Editing an antibody Fv against an ASCH domain-containing protein

A surface crowded with lysine and arginine, interspersed with hydrophobic side chains, poses a double problem: a binder must cover the nonpolar patches while compensating the charges it removes from water. The site here belongs to an ASCH domain-containing protein from the Parcubacteria group. Every structure and binding effect described is computed, not measured.

Target sequence: MLYKKPKNTDKYVWTNHVAGKMGYYRISESLVKRVVRFPKRVEKGIAPGTTACMQLAGSKKHPTEIWVMFQEVGKEPTSNPQFSIINYQQKKKIITAWRYPGISPIGEPIPIPDDILAEIELAQD

Starting design: VH: EVTLKESGPALVKPTQTLTLTCTFSGFSDSIDEDILGWIRQPPGKALEWLANIDWKNKKYYNPSLKNRLTISKDTSKNQVVLTMTNMDPVDTATYYCARLEDISRQVWGQGTMVTVSS VL: DIQMTQSPSSLSASVGDRVTITCLASEDIIYTVAWYQQKPGKAPKLLIYAANRLQSGVPSRFSGSGSGTDYTLTISSLQPEDFATYYCQQYDEFPWTFGGGTKVEIK

The two are predicted to dock like this:
Amino acid sequence: MLYKKPKNTDKYVWTNHVAGKMGYYRISESLVKRVVRFPKRVEKGIAPGTTACMQLAGSKKHPTEIWVMFQEVGKEPTSNPQFSIINYQQKKKIITAWRYPGISPIGEPIPIPDDILAEIELAQD
Amino acid sequence: EVTLKESGPALVKPTQTLTLTCTFSGFSDSIDEDILGWIRQPPGKALEWLANIDWKNKKYYNPSLKNRLTISKDTSKNQVVLTMTNMDPVDTATYYCARLEDISRQVWGQGTMVTVSS
Amino acid sequence: DIQMTQSPSSLSASVGDRVTITCLASEDIIYTVAWYQQKPGKAPKLLIYAANRLQSGVPSRFSGSGSGTDYTLTISSLQPEDFATYYCQQYDEFPWTFGGGTKVEIK
């Protein structure tokens, strides 16, 4: 059963791909936002121009990670140059999200599932 | 771009209630999606986070001051308000408001100095 | 509450020096550390978040490192404009707490 894609806002753009992954991994919109707003880890994403953020989940005895990969997309000022100076109004396009069943090592590649990696590589043609 | 301006009294007597208002200026995005908060800094001392209100309107208060603090926002006026009861000279500080879309995207006001004098 | 113990409280250094400032958290916070620069009469400015991520527009001479309870801000080659007070802050749990600050004076 597919989760409904969250509504796009001034801050977030959602994809059908991430809605599917949110359904599969049981990751709510609220949880995606918590991960990207106050991450424990921030890494370069797999695709160019993307960022991957992580937050902890699970218990202290059985810790897990929640990862969200996003791309910042610029909001062009239409008529007011003030919007171009400190452009903290960029939207986050949420590309994908997943759960990792453990604690991934620092300094090694992010623990992106093979199916997600393949889907990202295919989308780049 | 968002700018923040704190307003309120510069001088407060002990036991009085302090009310501070932060007004957000900007036409590019809504404050409803952001974390809005208040921070203080006594002269020559460290910063202290007082209260937040998040995008779900959940309120977080510093436990050392919880019974003295109230935070509220009014989206239609682009304002967030802090009320702090039973002021004491140790509460003399510069008070800042801040807007956080996330940890990497913060805007702080310039601060307003509040002196509590007996 | 998580306490941040920052050292040193002050230091004097020359232009070009390497400066190191440390923060110790009272419990394991796993990278949820930000570093701020504050100049007199101004609000703090974010330099580093997530322990080691450089904020946009911040010169590359600033870097952050550490893990667990031990975190460090380094200025690799001190410049005259780096005269300021520096604060660490944890954002692992509310209340978000700051270190006591380090005043950096340029000789």

Binder residues carry H: for the heavy chain or L: for the light chain, and target residues have no prefix. Numbering is sequential along each chain. At the start, the heavy chain meets Lys11, Arg37 and Phe38, while the light chain covers Lys40 to Val42. Each trial modifies the working design, the best so far, and is judged against it.

1. H:Trp55 to Tyr (CDR-H2) and L:Val33 to Leu (CDR-L1) have a positive predicted effect and enter the working design. The smaller ring rests against Arg37 as the tryptophan does, and neither side chain at L:33 keeps a target contact. These contacts do not explain the gain.

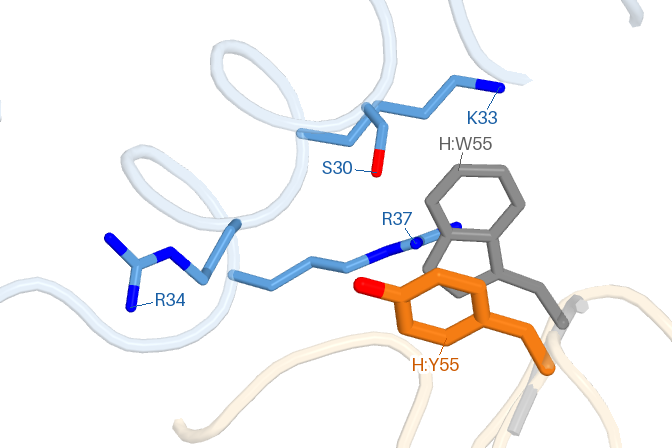
H:Trp55 to Tyr near Arg34 and Arg37, with the old side chain gray, the new one orange and target residues blue. Each close-up shows one of several predicted models, with close polar atoms joined by dashes; the discussion ignores those that don't recur across predictions.

2. H:Ile103 to Met (CDR-H3) with L:Ile29 to Asp (CDR-L1) makes predicted binding much weaker. Methionine still touches Phe38, but the main-chain hydrogen bond to Arg37 disappears. L:29 gives up a marginal contact with Lys40, and neighboring L:Ile30 leaves Lys40 and Leu56. Either disturbance could matter, and both edits are dropped.

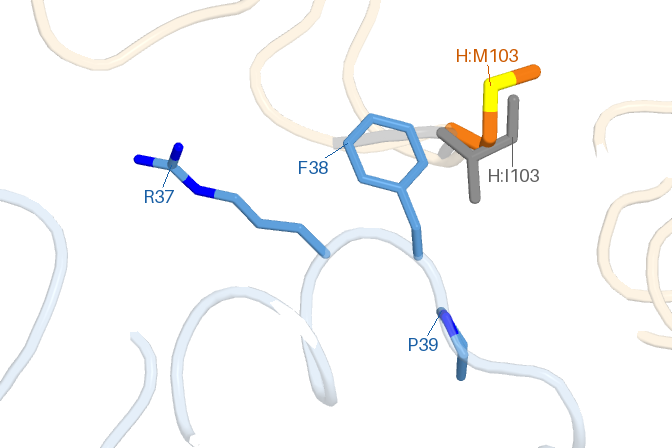
H:Ile103 to Met beside Arg37, Phe38 and Pro39.

3. H:Arg99 to Lys (CDR-H3) with L:Tyr91 to Leu (CDR-L3) is strongly disfavored by the calculation. H:99 no longer holds a positive charge near Lys11, which ought to help, but L:91 loses its contact with Phe38 and the binder shifts. Lost aromatic packing is a plausible cost. The working design stands.

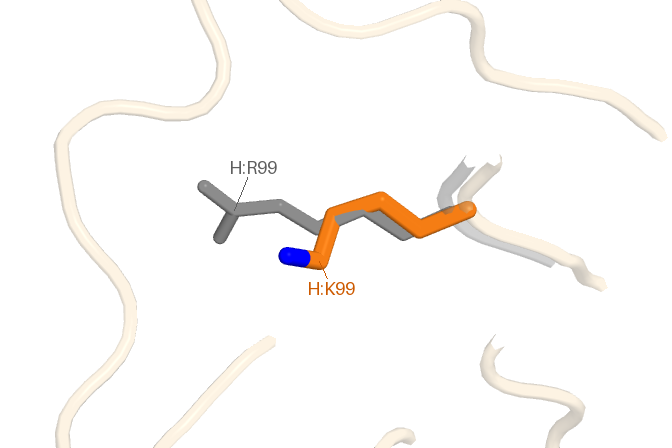
H:Arg99 to Lys, with the old binder overlaid on the new pose and no target residue near enough to draw.

4. With H:Ser28 to Arg (CDR-H1) and L:Tyr91 to Arg, predicted affinity decreases, so neither is kept. Where serine only grazes Asp10, H:Arg28 forms a salt bridge and also reaches Tyr88. However, L:91 again loses Phe38 and the binder moves similarly, suggesting that the new ion pair cannot make up for the ring.

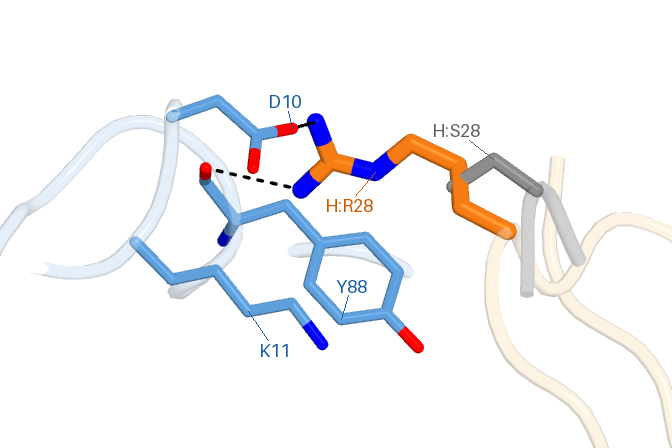
H:Ser28 to Arg near Asp10, Lys11 and Tyr88, with the old binder overlaid on the new pose.

5. H:Ser28 to Ile with L:Asp92 to Asn (CDR-L3) leaves predicted binding essentially unchanged, and the pair is not adopted. Isoleucine finds no lasting partner, and nearby H:Asp29 loses its salt bridge to Lys11. At L:92, a hydrogen bond replaces the salt bridge to Lys40, so a neutral polar group may suffice there.

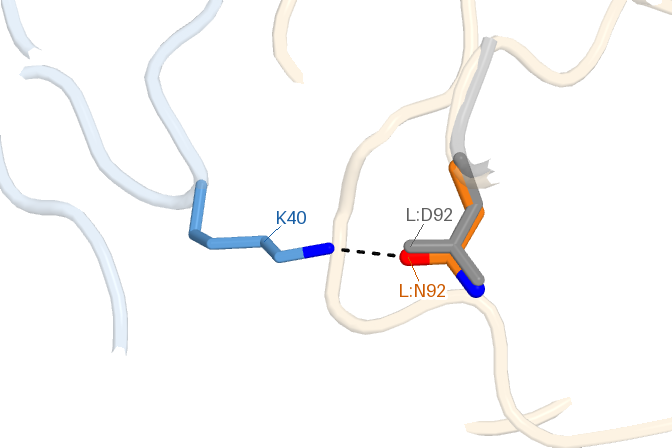
L:Asp92 to Asn beside Lys40.

6. H:Ile35 to Leu (CDR-H1) and H:Asp102 to Tyr (CDR-H3) have a large negative predicted effect and are discarded. Beforehand, the isoleucine lies against Phe38, while the aspartate touches Arg37 and pairs with Lys92. The variant cannot be placed reliably, so crowding by the added ring or altered branching is only a conjecture.

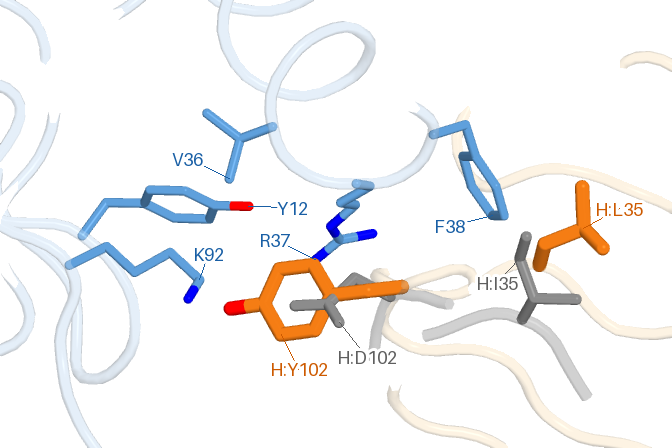
H:Asp102 to Tyr and H:Ile35 to Leu near Arg37, Phe38 and Lys92.

7. After H:Arg105 to Ser (CDR-H3) and L:Tyr91 to Phe, predicted affinity decreases sharply. The arginine pairs with Glu72 and hydrogen-bonds to Tyr88 and Gln90, a span serine probably cannot cover. Phenylalanine retains a ring for Phe38 but lacks the hydroxyl. With no dependable model of the complex, the cause stays unresolved. Neither edit is kept.

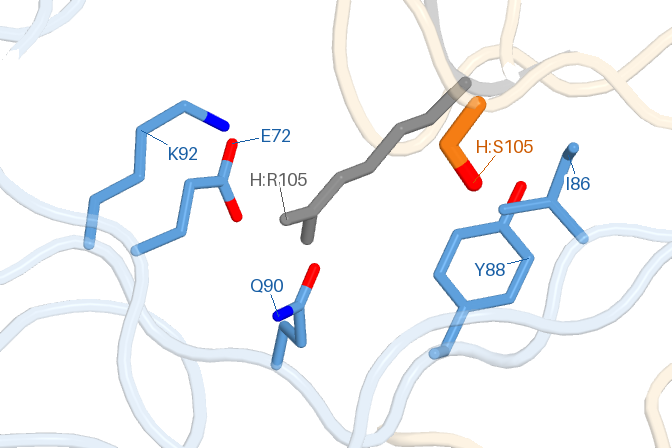
H:Arg105 to Ser near Glu72, Tyr88 and Gln90, with the variant overlaid on the earlier pose.

8. H:Asp102 to Ser with L:Tyr31 to Thr (CDR-L1) is favored by the calculation and joins the working design. Serine stays against Arg37 but gives up the Lys92 salt bridge. Threonine trades packing against Arg41 and Ile106 for a hydrogen bond to the Lys40 backbone. The binder shifts, taking H:Asp34 from Lys11 to Arg37 and H:Tyr55 from Arg37 to Arg34. Smaller side chains may let the loops settle better, although similar partner swaps occur in trials 3 and 4, so movement alone does not explain the gain.

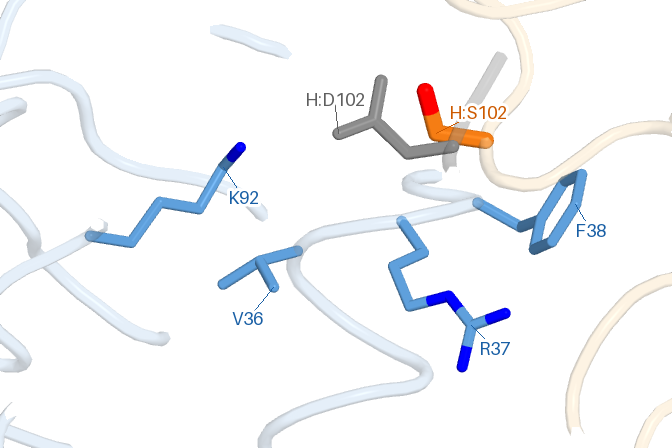
H:Asp102 to Ser near Arg37, Phe38 and Lys92.

9. For H:Ile35 to Gln with H:Glu101 to Leu (CDR-H3), predicted binding is far weaker, and both are rejected. The pair puts a polar amide where isoleucine meets Phe38 and removes an acid that pairs with Lys11. Both look chemically mismatched, though the variant's placement is too uncertain to show new contacts.

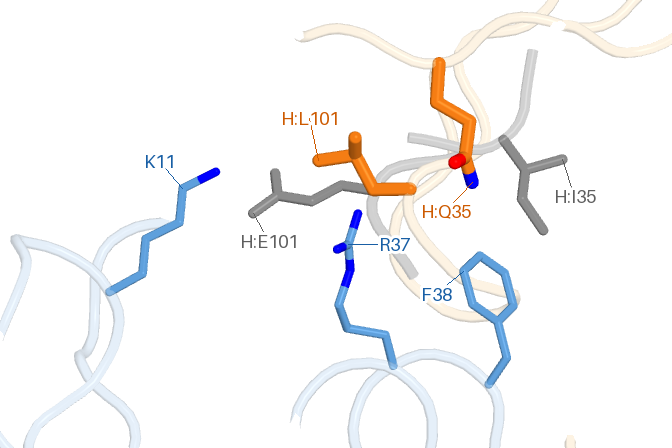
H:Glu101 to Leu and H:Ile35 to Gln near Lys11, Arg37 and Phe38, overlaid on the earlier pose.

10. H:Ile103 to Pro with L:Asp92 to Ser is heavily disfavored by the calculation and set aside. No reliable arrangement emerges. Proline lacks an amide hydrogen and restricts the backbone, which could disrupt the main-chain bond to Arg37. Serine, meanwhile, removes the charge that pairs with Lys40.

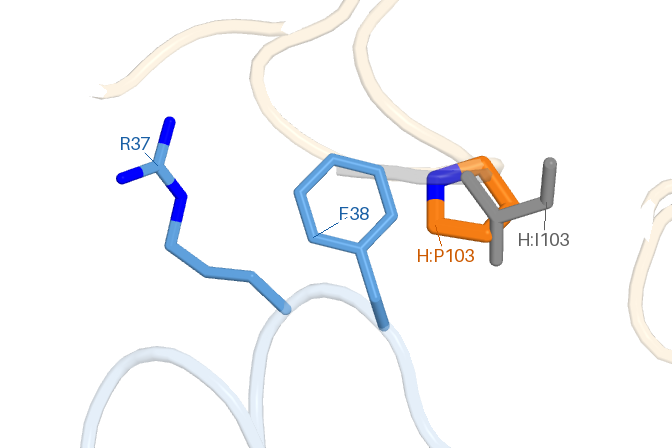
H:Ile103 to Pro beside Arg37 and Phe38.

11. H:Arg105 to Ile and L:Arg53 to Val (CDR-L2) greatly decrease predicted affinity, so both arginines stay. They lie against Tyr88 and Val42 respectively, and shorter, branched replacements may not reach, though the new contacts are uncertain. Removing positive charge is evidently no automatic benefit at this basic site.

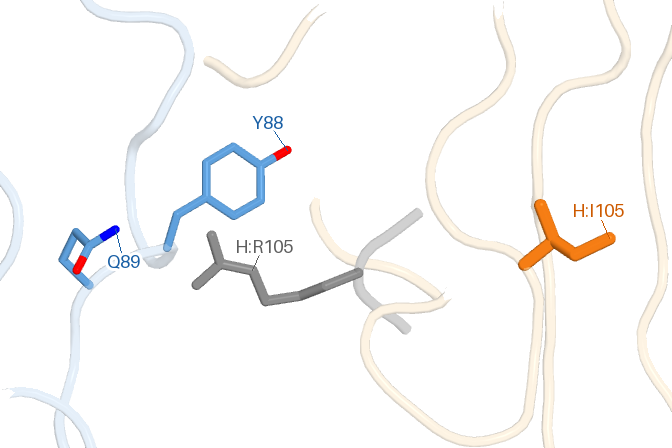
H:Arg105 to Ile near Tyr88 and Gln89, overlaid on the earlier pose.

12. For H:Glu33 to Met (CDR-H1) with L:Thr32 to Glu (CDR-L1), the predicted effect is strongly negative. Methionine cannot keep the salt bridge to Arg37, and glutamate, despite its complementary charge, may fit poorly where threonine touches Lys40. No trustworthy structure is available to check either idea. The working design is unchanged.

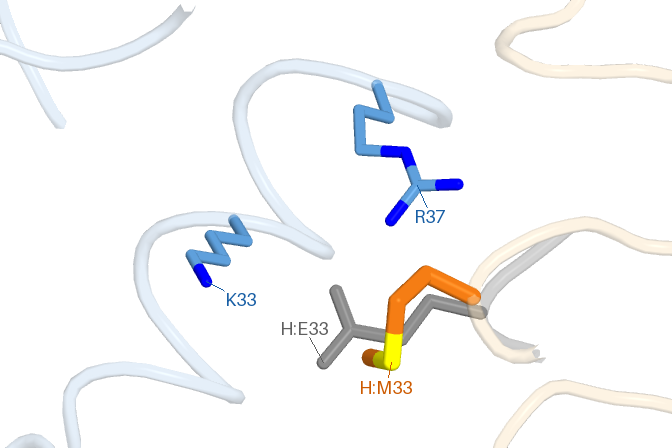
H:Glu33 to Met near Lys33 and Arg37, overlaid on the earlier pose.

13. H:Asp29 to Tyr (CDR-H1) and L:Ile30 to Phe (CDR-L1) give much weaker predicted binding and are dropped. The salt bridge to Lys11 becomes simple packing, and the binder shifts. Isoleucine touches Lys40, Arg41 and Leu56, whereas phenylalanine keeps only Leu56, suggesting that shape matters more than hydrophobic bulk here.

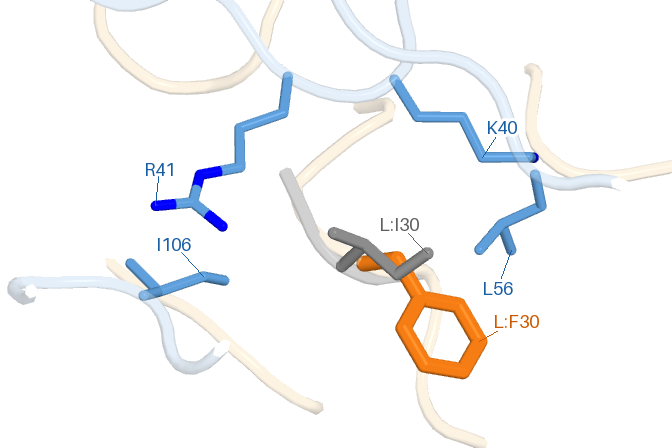
L:Ile30 to Phe among Lys40, Arg41, Leu56 and Ile106.

14. With H:Tyr55 to Met and H:Lys56 to Asp, both in CDR-H2, predicted affinity increases, and the working design takes both. Methionine loses the tyrosine's hydrogen bond to Arg34 but lies against both Arg34 and Phe38. Aspartate turns a glancing approach between like charges into a salt bridge with Arg34. Charge reversal and flexible packing may each contribute.

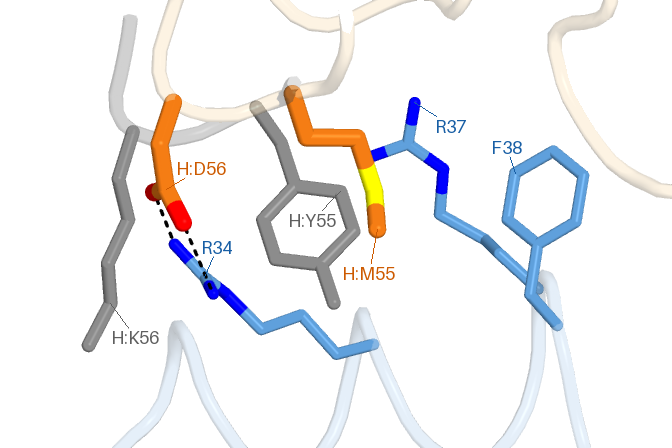
H:Tyr55 to Met and H:Lys56 to Asp near Arg34, Arg37 and Phe38.

15. L:Ala50 to Trp and L:Ser56 to Phe, both in CDR-L2, are strongly disfavored by the calculation and not retained. Tryptophan meets Pro39 and Lys40 instead of Val42, and phenylalanine reaches Ile85 and Ile86 where serine only brushes Phe83. The added bulk seems to displace the binder: H:Ile103 loses its main-chain bond to Arg37, and L:Ile30 leaves Lys40 and Arg41.

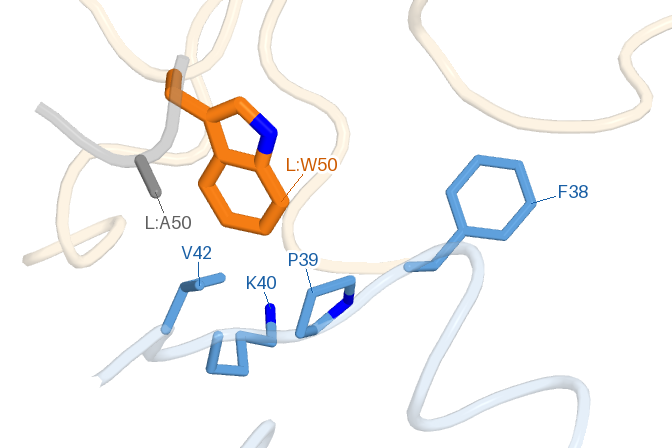
L:Ala50 to Trp near Pro39, Lys40 and Val42.

The best design is the one from trial 14, with far stronger predicted binding than the start. Its net edits are H:Trp55 to Met, H:Lys56 to Asp, H:Asp102 to Ser, L:Tyr31 to Thr and L:Val33 to Leu, and its interface is modelled with confidence.

Final design: VH: EVTLKESGPALVKPTQTLTLTCTFSGFSDSIDEDILGWIRQPPGKALEWLANIDMDNKKYYNPSLKNRLTISKDTSKNQVVLTMTNMDPVDTATYYCARLESISRQVWGQGTMVTVSS VL: DIQMTQSPSSLSASVGDRVTITCLASEDIITTLAWYQQKPGKAPKLLIYAANRLQSGVPSRFSGSGSGTDYTLTISSLQPEDFATYYCQQYDEFPWTFGGGTKVEIK

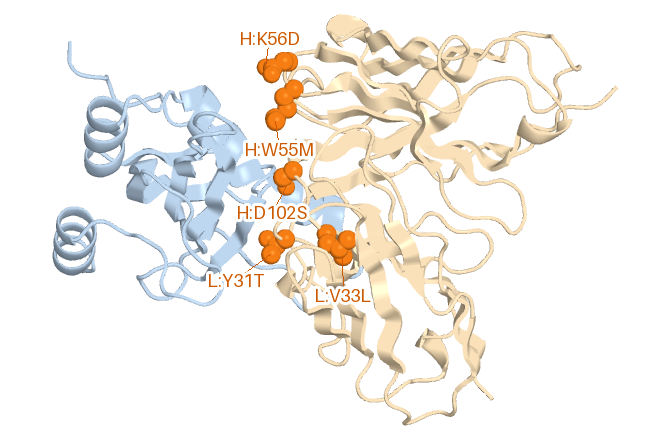
The final complex, with the target pale blue, the binder pale orange and side chains that differ from the start as orange spheres.

Because every trial pairs two edits, preferences at single positions remain inferences. The predictions favor a nonpolar rim around Phe38, made of H:Ile35, H:Met55, H:Leu100 and H:Ile103, together with backbone hydrogen bonds to Arg37 from H:Glu33, H:Glu101 and H:Ile103. Around this core they favor acids facing particular bases: H:Asp29 at Lys11, H:Asp34 at Arg37, H:Asp56 at Arg34 and L:Asp92 at Lys40, where asparagine also appears tolerated.

They also favor small polar side chains at H:102 and L:31, and keeping L:Ile30, L:Ala50, L:Tyr91 and H:Arg105. The changes to avoid, as modelled, are large rings at L:30, L:50 or H:102, replacement of the acids at H:29, H:33 or H:101 with hydrophobic residues, and anything that disturbs the main-chain pairing of H:Ile103 with Arg37.